User: The target is a KTSC domain-containing protein from Microbacterium.

Target sequence: MKRVTVESSVIAEVGYDPDLSAMDVLFTTGELYRYYAVPPSVHRGLIGADSPGAFFSQRVRDVYPVEHVGLG

Starting nanobody, numbered sequentially: QVQLAESGGGLVQAGGSLRLSCAASGRTSSLFWMGWFRQAPGKERDFVAGILIDKGRKYYADSVKGRFTITRDNYKNTLYLQMDSLKPEDTAVYYCKGVDRLPGTGLWDPVWGQGTLVTVSS

Modelled complex:
Amino acid sequence: MKRVTVESSVIAEVGYDPDLSAMDVLFTTGELYRYYAVPPSVHRGLIGADSPGAFFSQRVRDVYPVEHVGLG
Amino acid sequence: QVQLAESGGGLVQAGGSLRLSCAASGRTSSLFWMGWFRQAPGKERDFVAGILIDKGRKYYADSVKGRFTITRDNYKNTLYLQMDSLKPEDTAVYYCKGVDRLPGTGLWDPVWGQGTLVTVSS
């Protein structure tokens, strides 16, 4: 498990499984999204970004297939 | 493998207070986020408040800021929601949610309680 707390008012936590190329994004609202086919470089980019919310909006959201996990 | 059980709901007059509890049992050490959602009749389930367990960071929906307080007793593995200055629009079924690590993966599993009804009369 690759759980990393991201400094952002929108994103609370990011997890990543390199074997599945899957990235979990937990928002401060408790909503959990699972993104598929996410390269390790995109995961590293998100956790290292100056603005993780901006990175997510530009490079992740609407780019990779997604599942809303747990129907919040 | 984590189970959540809510309690503390009931009928209260506007301006009153209630405290909800959510007891976590099972493999609770893998939980890293817990929170409360609510669902009014005919509406979607909405976020109320959450806590990032390791850091103690707390988050609130704008509609409850200053009125509701989320806390967690790490020893008892119990999450609380203190609800003050209650309004009729706070009427809803309140659900406890936890986010749990899956063994052997970098992914997570959400878990929900059964809900507890809060009715705020005017």

Advisor: Every structure here, and every verdict on how a mutation affects binding, is computed rather than measured.

User: What happens with W108F in the binder's CDR3?

Advisor: W108 lies against the target's R3, E13, V14, G15, D24, L26 and L32, with backbone hydrogen bonds to D24 and R34. With phenylalanine, predicted binding is greatly improved, and this design becomes the current lead.

F108 keeps all those contacts except R3. Elsewhere, binder W33 gains a hydrogen bond to the target's T28 backbone, R101 forms a salt bridge with target E13, and T105 replaces G106 in bonding to target D17. The smaller ring may let the loops settle more closely onto the target.

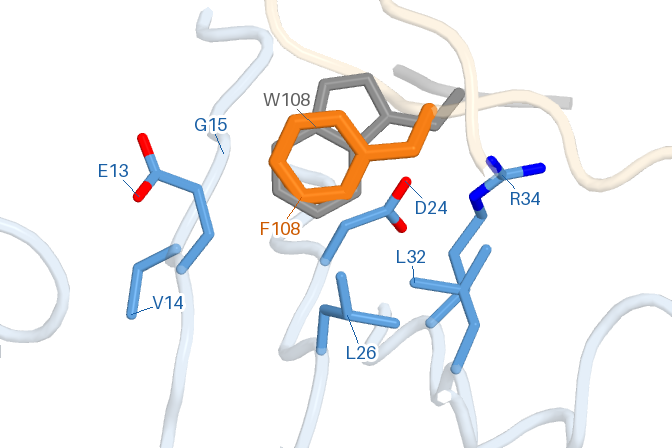
W108F, with the old side chain gray, the new one orange, and target residues including E13, D24 and L32 blue. Here and below, any dashes link polar atoms that lie close in one sampled model; the discussion ignores those that don't recur across predictions.

User: And F108L?

Advisor: F108 covers the target's strands at E13, V14, G15, D24, L26 and L32. Predicted affinity falls sharply with leucine. The backbone bonds survive, but L108 packs against only D24 and L32, suggesting that a branched side chain cannot cover this surface as a flat ring does.

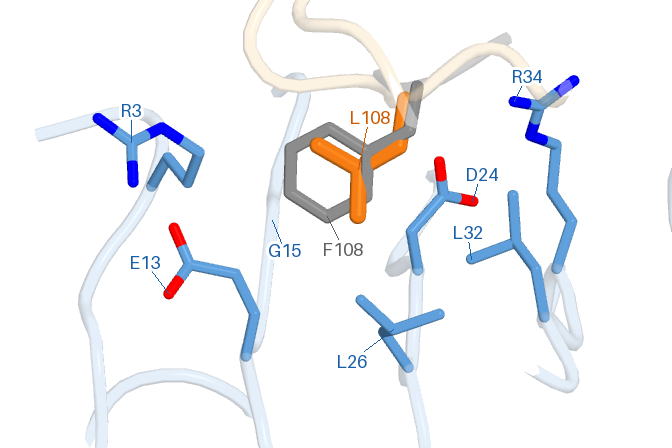
F108L among target residues including E13, G15, D24 and L32.

User: What does F108S do?

Advisor: It replaces the same ring lying across the target's strands, and the design ranks far lower than the current lead. No reliable binding arrangement emerges, so new contacts cannot be described. Serine is probably too small and polar to stand in for the ring.

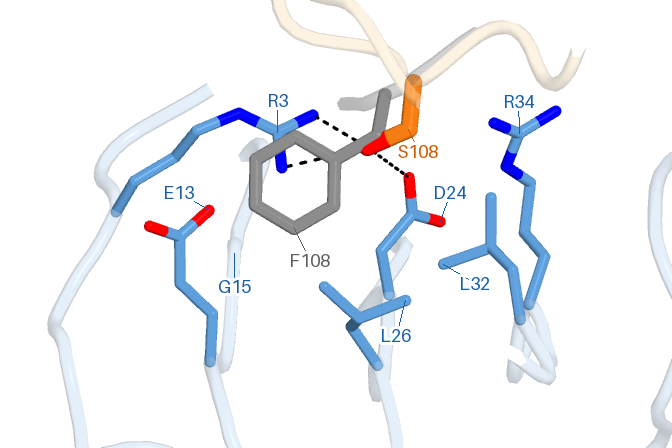
F108S with target residues including E13, D24 and L26.

User: How about G106Y, also in CDR3?

Advisor: In the current lead, G106 hydrogen-bonds to target Y16, backbone to backbone. The tyrosine design is a much poorer predicted binder. Y106 rests against target K2 and D17, its backbone bonds to R3 instead of Y16, and binder T105 loses its bond to D17. Adding a side chain seems to displace this stretch of the loop.

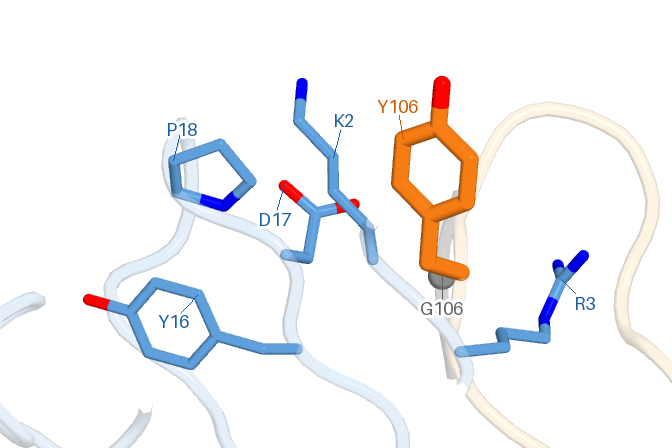
G106Y near target K2, R3, Y16, D17 and P18.

User: What about W33Q in CDR1?

Advisor: W33 sits against target L26, T29 and G30 and hydrogen-bonds to the T28 backbone. Predicted binding is greatly reduced with glutamine. The binder's placement becomes uncertain, but a plausible reason is that glutamine, though able to donate a hydrogen bond, lacks tryptophan's broad packing face.

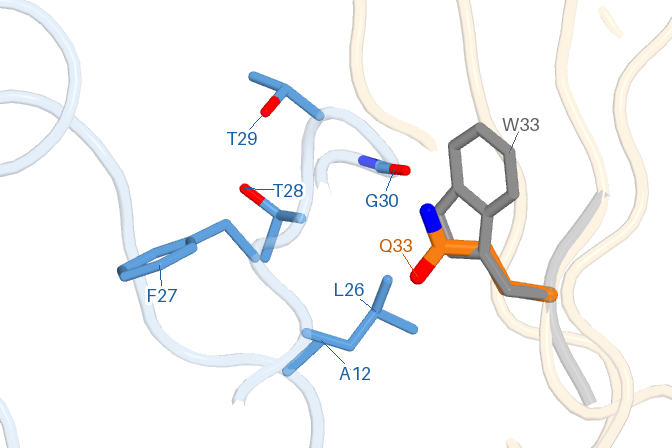
W33Q laid onto the earlier design's pose, near target L26, T28, T29 and G30.

User: How does P110V in CDR3 fare?

Advisor: P110 touches target L32 and V69. Predicted affinity rises with valine, so the current lead now carries W108F and P110V. V110 keeps both contacts and adds target G70, while binder F108 loses touch with L26. Valine's compact, branched shape probably fits this nonpolar patch better.

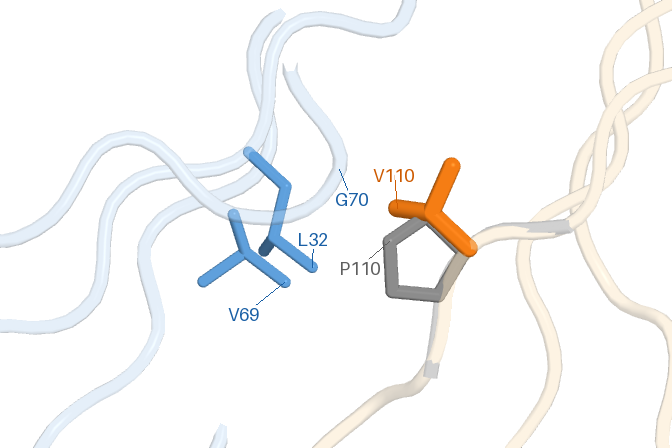
P110V beside target L32, V69 and G70.

User: And K58T in CDR2?

Advisor: K58 has no lasting contact with the target. Predicted binding is essentially unchanged, and the mutation is not kept. T58 makes no lasting contact either, which likely explains the indifference.

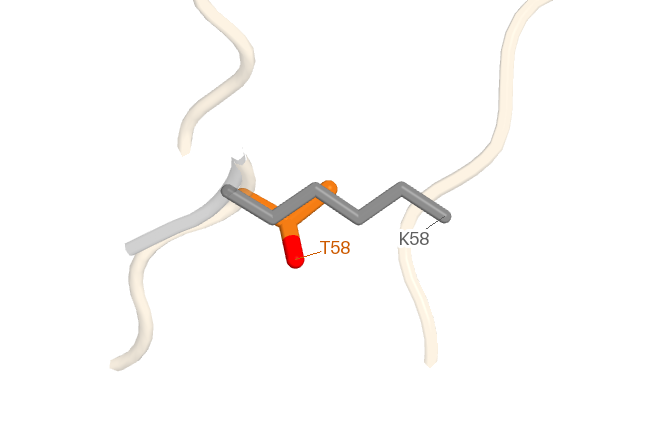
K58T, with no target residue near enough to draw.

User: What does D109E in CDR3 do?

Advisor: D109 does not consistently touch the target, though both its neighbours do. The design ranks about level with the current lead, so D109 stays. E109 keeps the charge and also finds no partner. Binder F108 regains target L26, with no evident benefit.

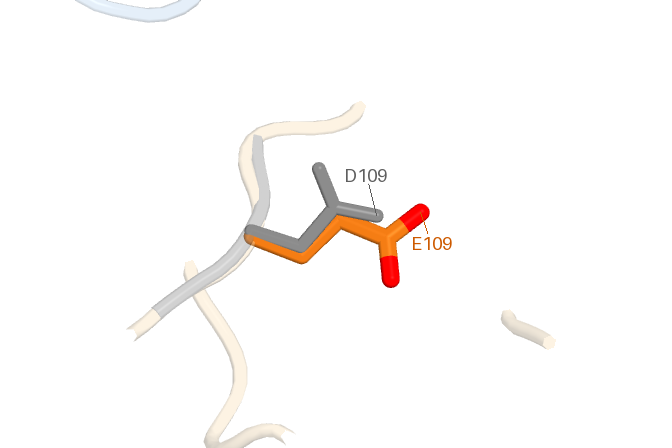
D109E, with no target residue within drawing range.

User: How about K55N in CDR2?

Advisor: K55 leans on target T5 and forms a salt bridge with E7. Predicted affinity stays about the same, and the current lead stands. N55 loses both contacts, so they apparently contribute little, as is common for salt bridges that compete with water.

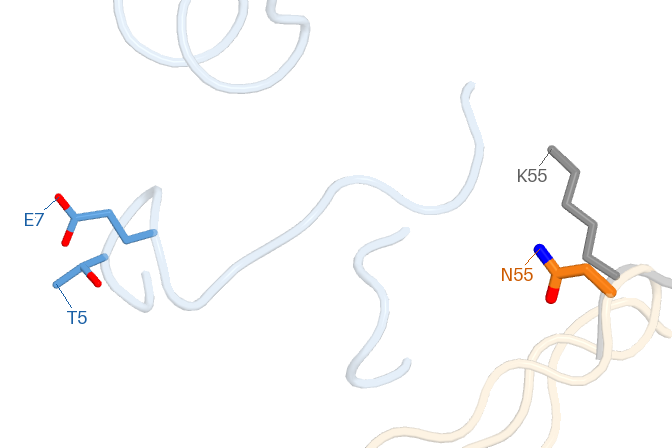
K55N near target T5 and E7.

User: And T105S in CDR3?

Advisor: T105 hydrogen-bonds to target D17. Serine leaves predicted binding about unchanged and is not carried forward. S105 makes the same bond, which suggests that threonine's extra methyl group matters little.

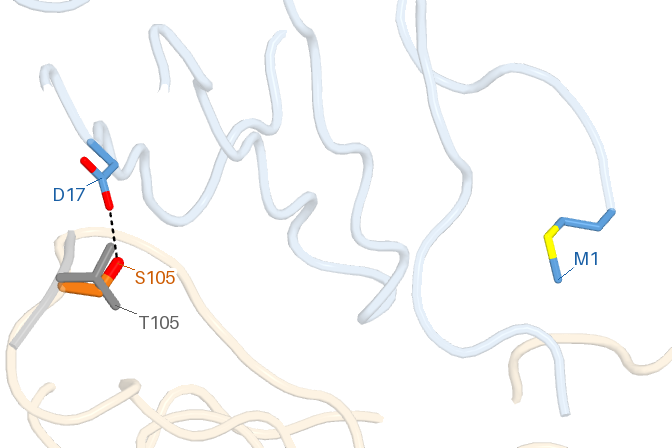
T105S beside target M1 and D17.

User: What happens with G106R?

Advisor: G106 still pairs with the backbone of target Y16. Predicted affinity is lower with arginine. R106 packs against Y16 but lacks the backbone bond, and the binder also loses its links from R101 to target E13 and from T105 to target D17. As with tyrosine, the side chain probably shifts the loop.

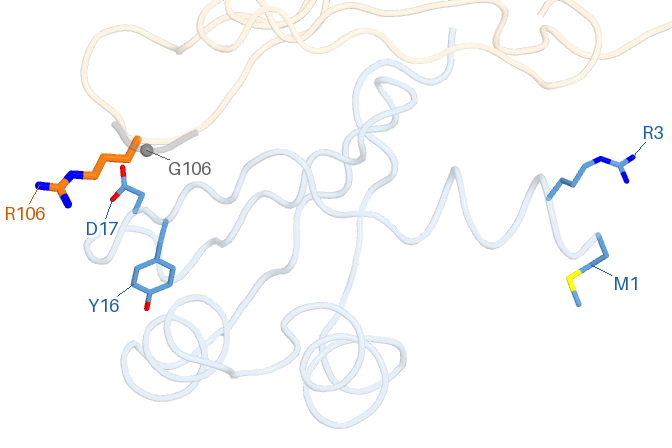
G106R near target M1, R3, Y16 and D17.

User: What about D100Y in CDR3?

Advisor: D100 has no stable partner on the target. The design ranks higher and becomes the current lead, adding D100Y to W108F and P110V. Y100 has no stable partner either, so the contacts do not explain the gain. An effect on the loop's shape or charge is possible.

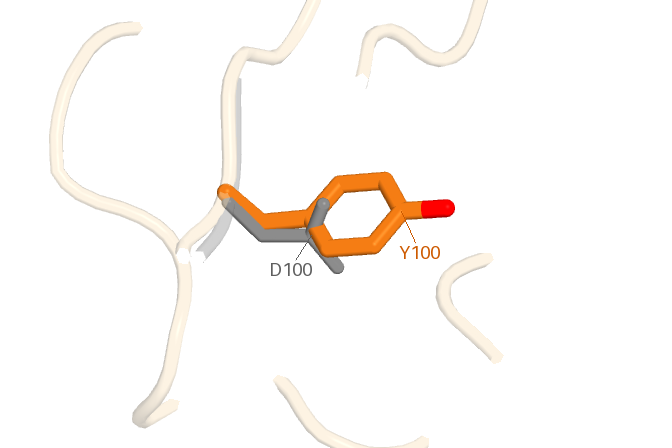
D100Y, with no target residue close enough to show.

User: How does F108D fare?

Advisor: In the current lead, F108 lies on target E13, V14, G15, D24 and L32. Aspartate makes a far poorer predicted binder. D108 keeps the backbone bonds and forms a salt bridge with target R3, but gives up the ring's packing and puts a negative charge beside D24. Binder T105 also lets go of target D17, and L107 of Y16. Lost packing and repulsion likely outweigh the salt bridge.

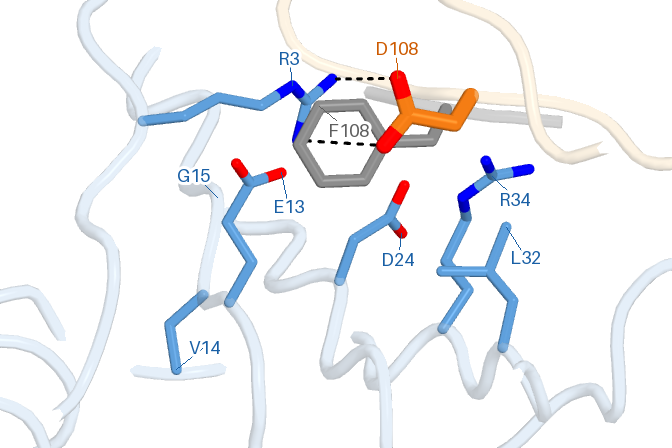
F108D among target residues including R3, E13 and D24.

User: And V110F?

Advisor: V110 nestles against target L32, V69 and G70. Predicted affinity falls steeply with phenylalanine. F110 still reaches V69 and G70 but loses L32, so the ring may be too bulky to sit where valine and proline do.

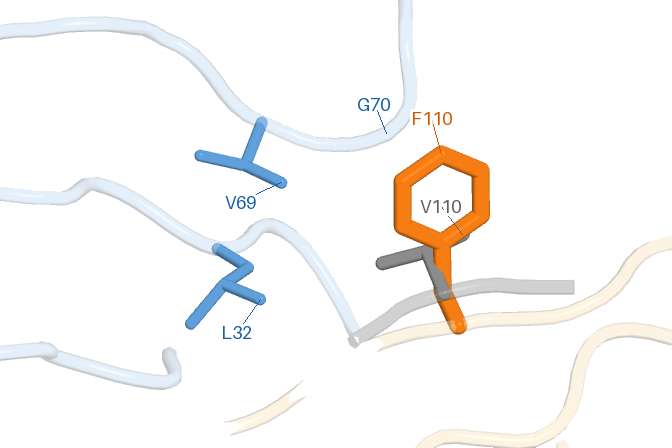
V110F beside target L32, V69 and G70.

User: What does F108H do?

Advisor: It replaces the phenyl ring covering target E13, V14, G15, D24 and L32. The design ranks far lower. H108 keeps the backbone bonds and adds hydrogen bonds to E13 and D24, but packs against only D24 and L32, and binder T105 loses its bond to D17. Even between acidic residues, polar bonds seem a poor substitute for broad nonpolar coverage.

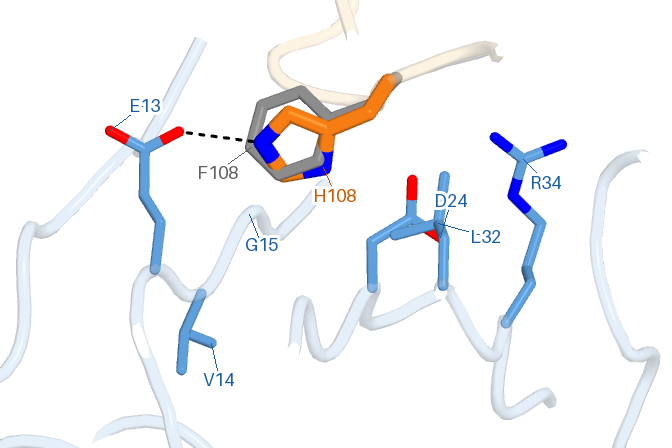
F108H among target residues including E13, D24 and L32.

User: How about G106L?

Advisor: G106 provides the backbone link to target Y16. Predicted binding is reduced with leucine. L106 touches target K2, and its backbone bonds to R3 instead. Tyrosine, arginine and leucine all lose the Y16 bond, suggesting that it depends on glycine's small size or flexibility.

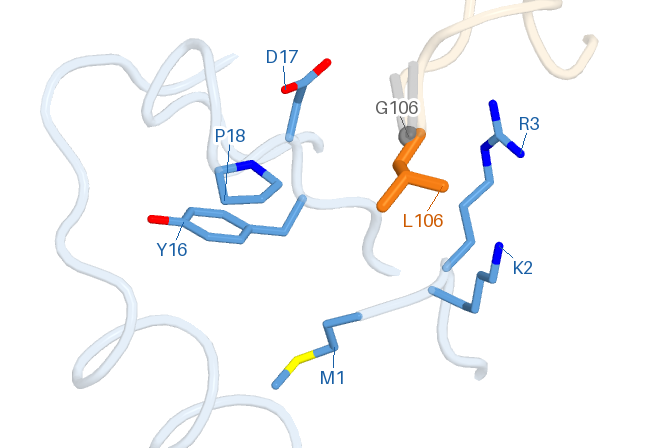
G106L near target residues including K2, R3 and Y16.

User: Which design ranks highest overall?

Advisor: The one carrying W108F, P110V and D100Y, a far better predicted binder than the starting nanobody, with a confidently modelled interface.

Its sequence: QVQLAESGGGLVQAGGSLRLSCAASGRTSSLFWMGWFRQAPGKERDFVAGILIDKGRKYYADSVKGRFTITRDNYKNTLYLQMDSLKPEDTAVYYCKGVYRLPGTGLFDVVWGQGTLVTVSS

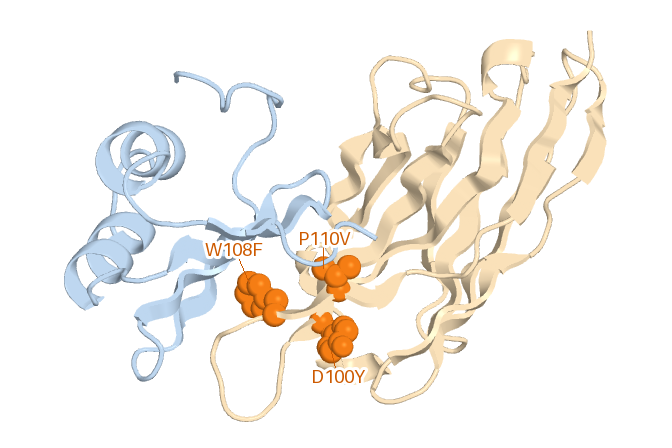
The whole final complex, target pale blue and binder pale orange, with the side chains from D100Y, W108F and P110V as orange spheres.

User: What does this target want from a binder?

Advisor: The predictions favor a CDR3 lying closely along the target's strands. At binder position 108 they favor phenylalanine, covering target E13, V14, G15, D24 and L32 while its backbone bonds to D24 and R34. They also favor glycine at 106, paired with the target's Y16 backbone, and a compact nonpolar valine at 110 against L32, V69 and G70. In CDR1, tryptophan at 33 is strongly preferred to glutamine over target L26, T29 and G30. Tyrosine at 100 helps for reasons the contacts leave open.

Binder L107 packs broadly and R101 pairs with target E13, but neither is tested by mutation. Threonine and serine serve about equally at 105, and K55N, K58T and D109E make little difference.

The predictions argue against larger, non-aromatic or polar residues at 108, a bulky side chain at 106 or 110, and removing the ring at 33. New hydrogen bonds or salt bridges do not appear to repay the loss of that central packing.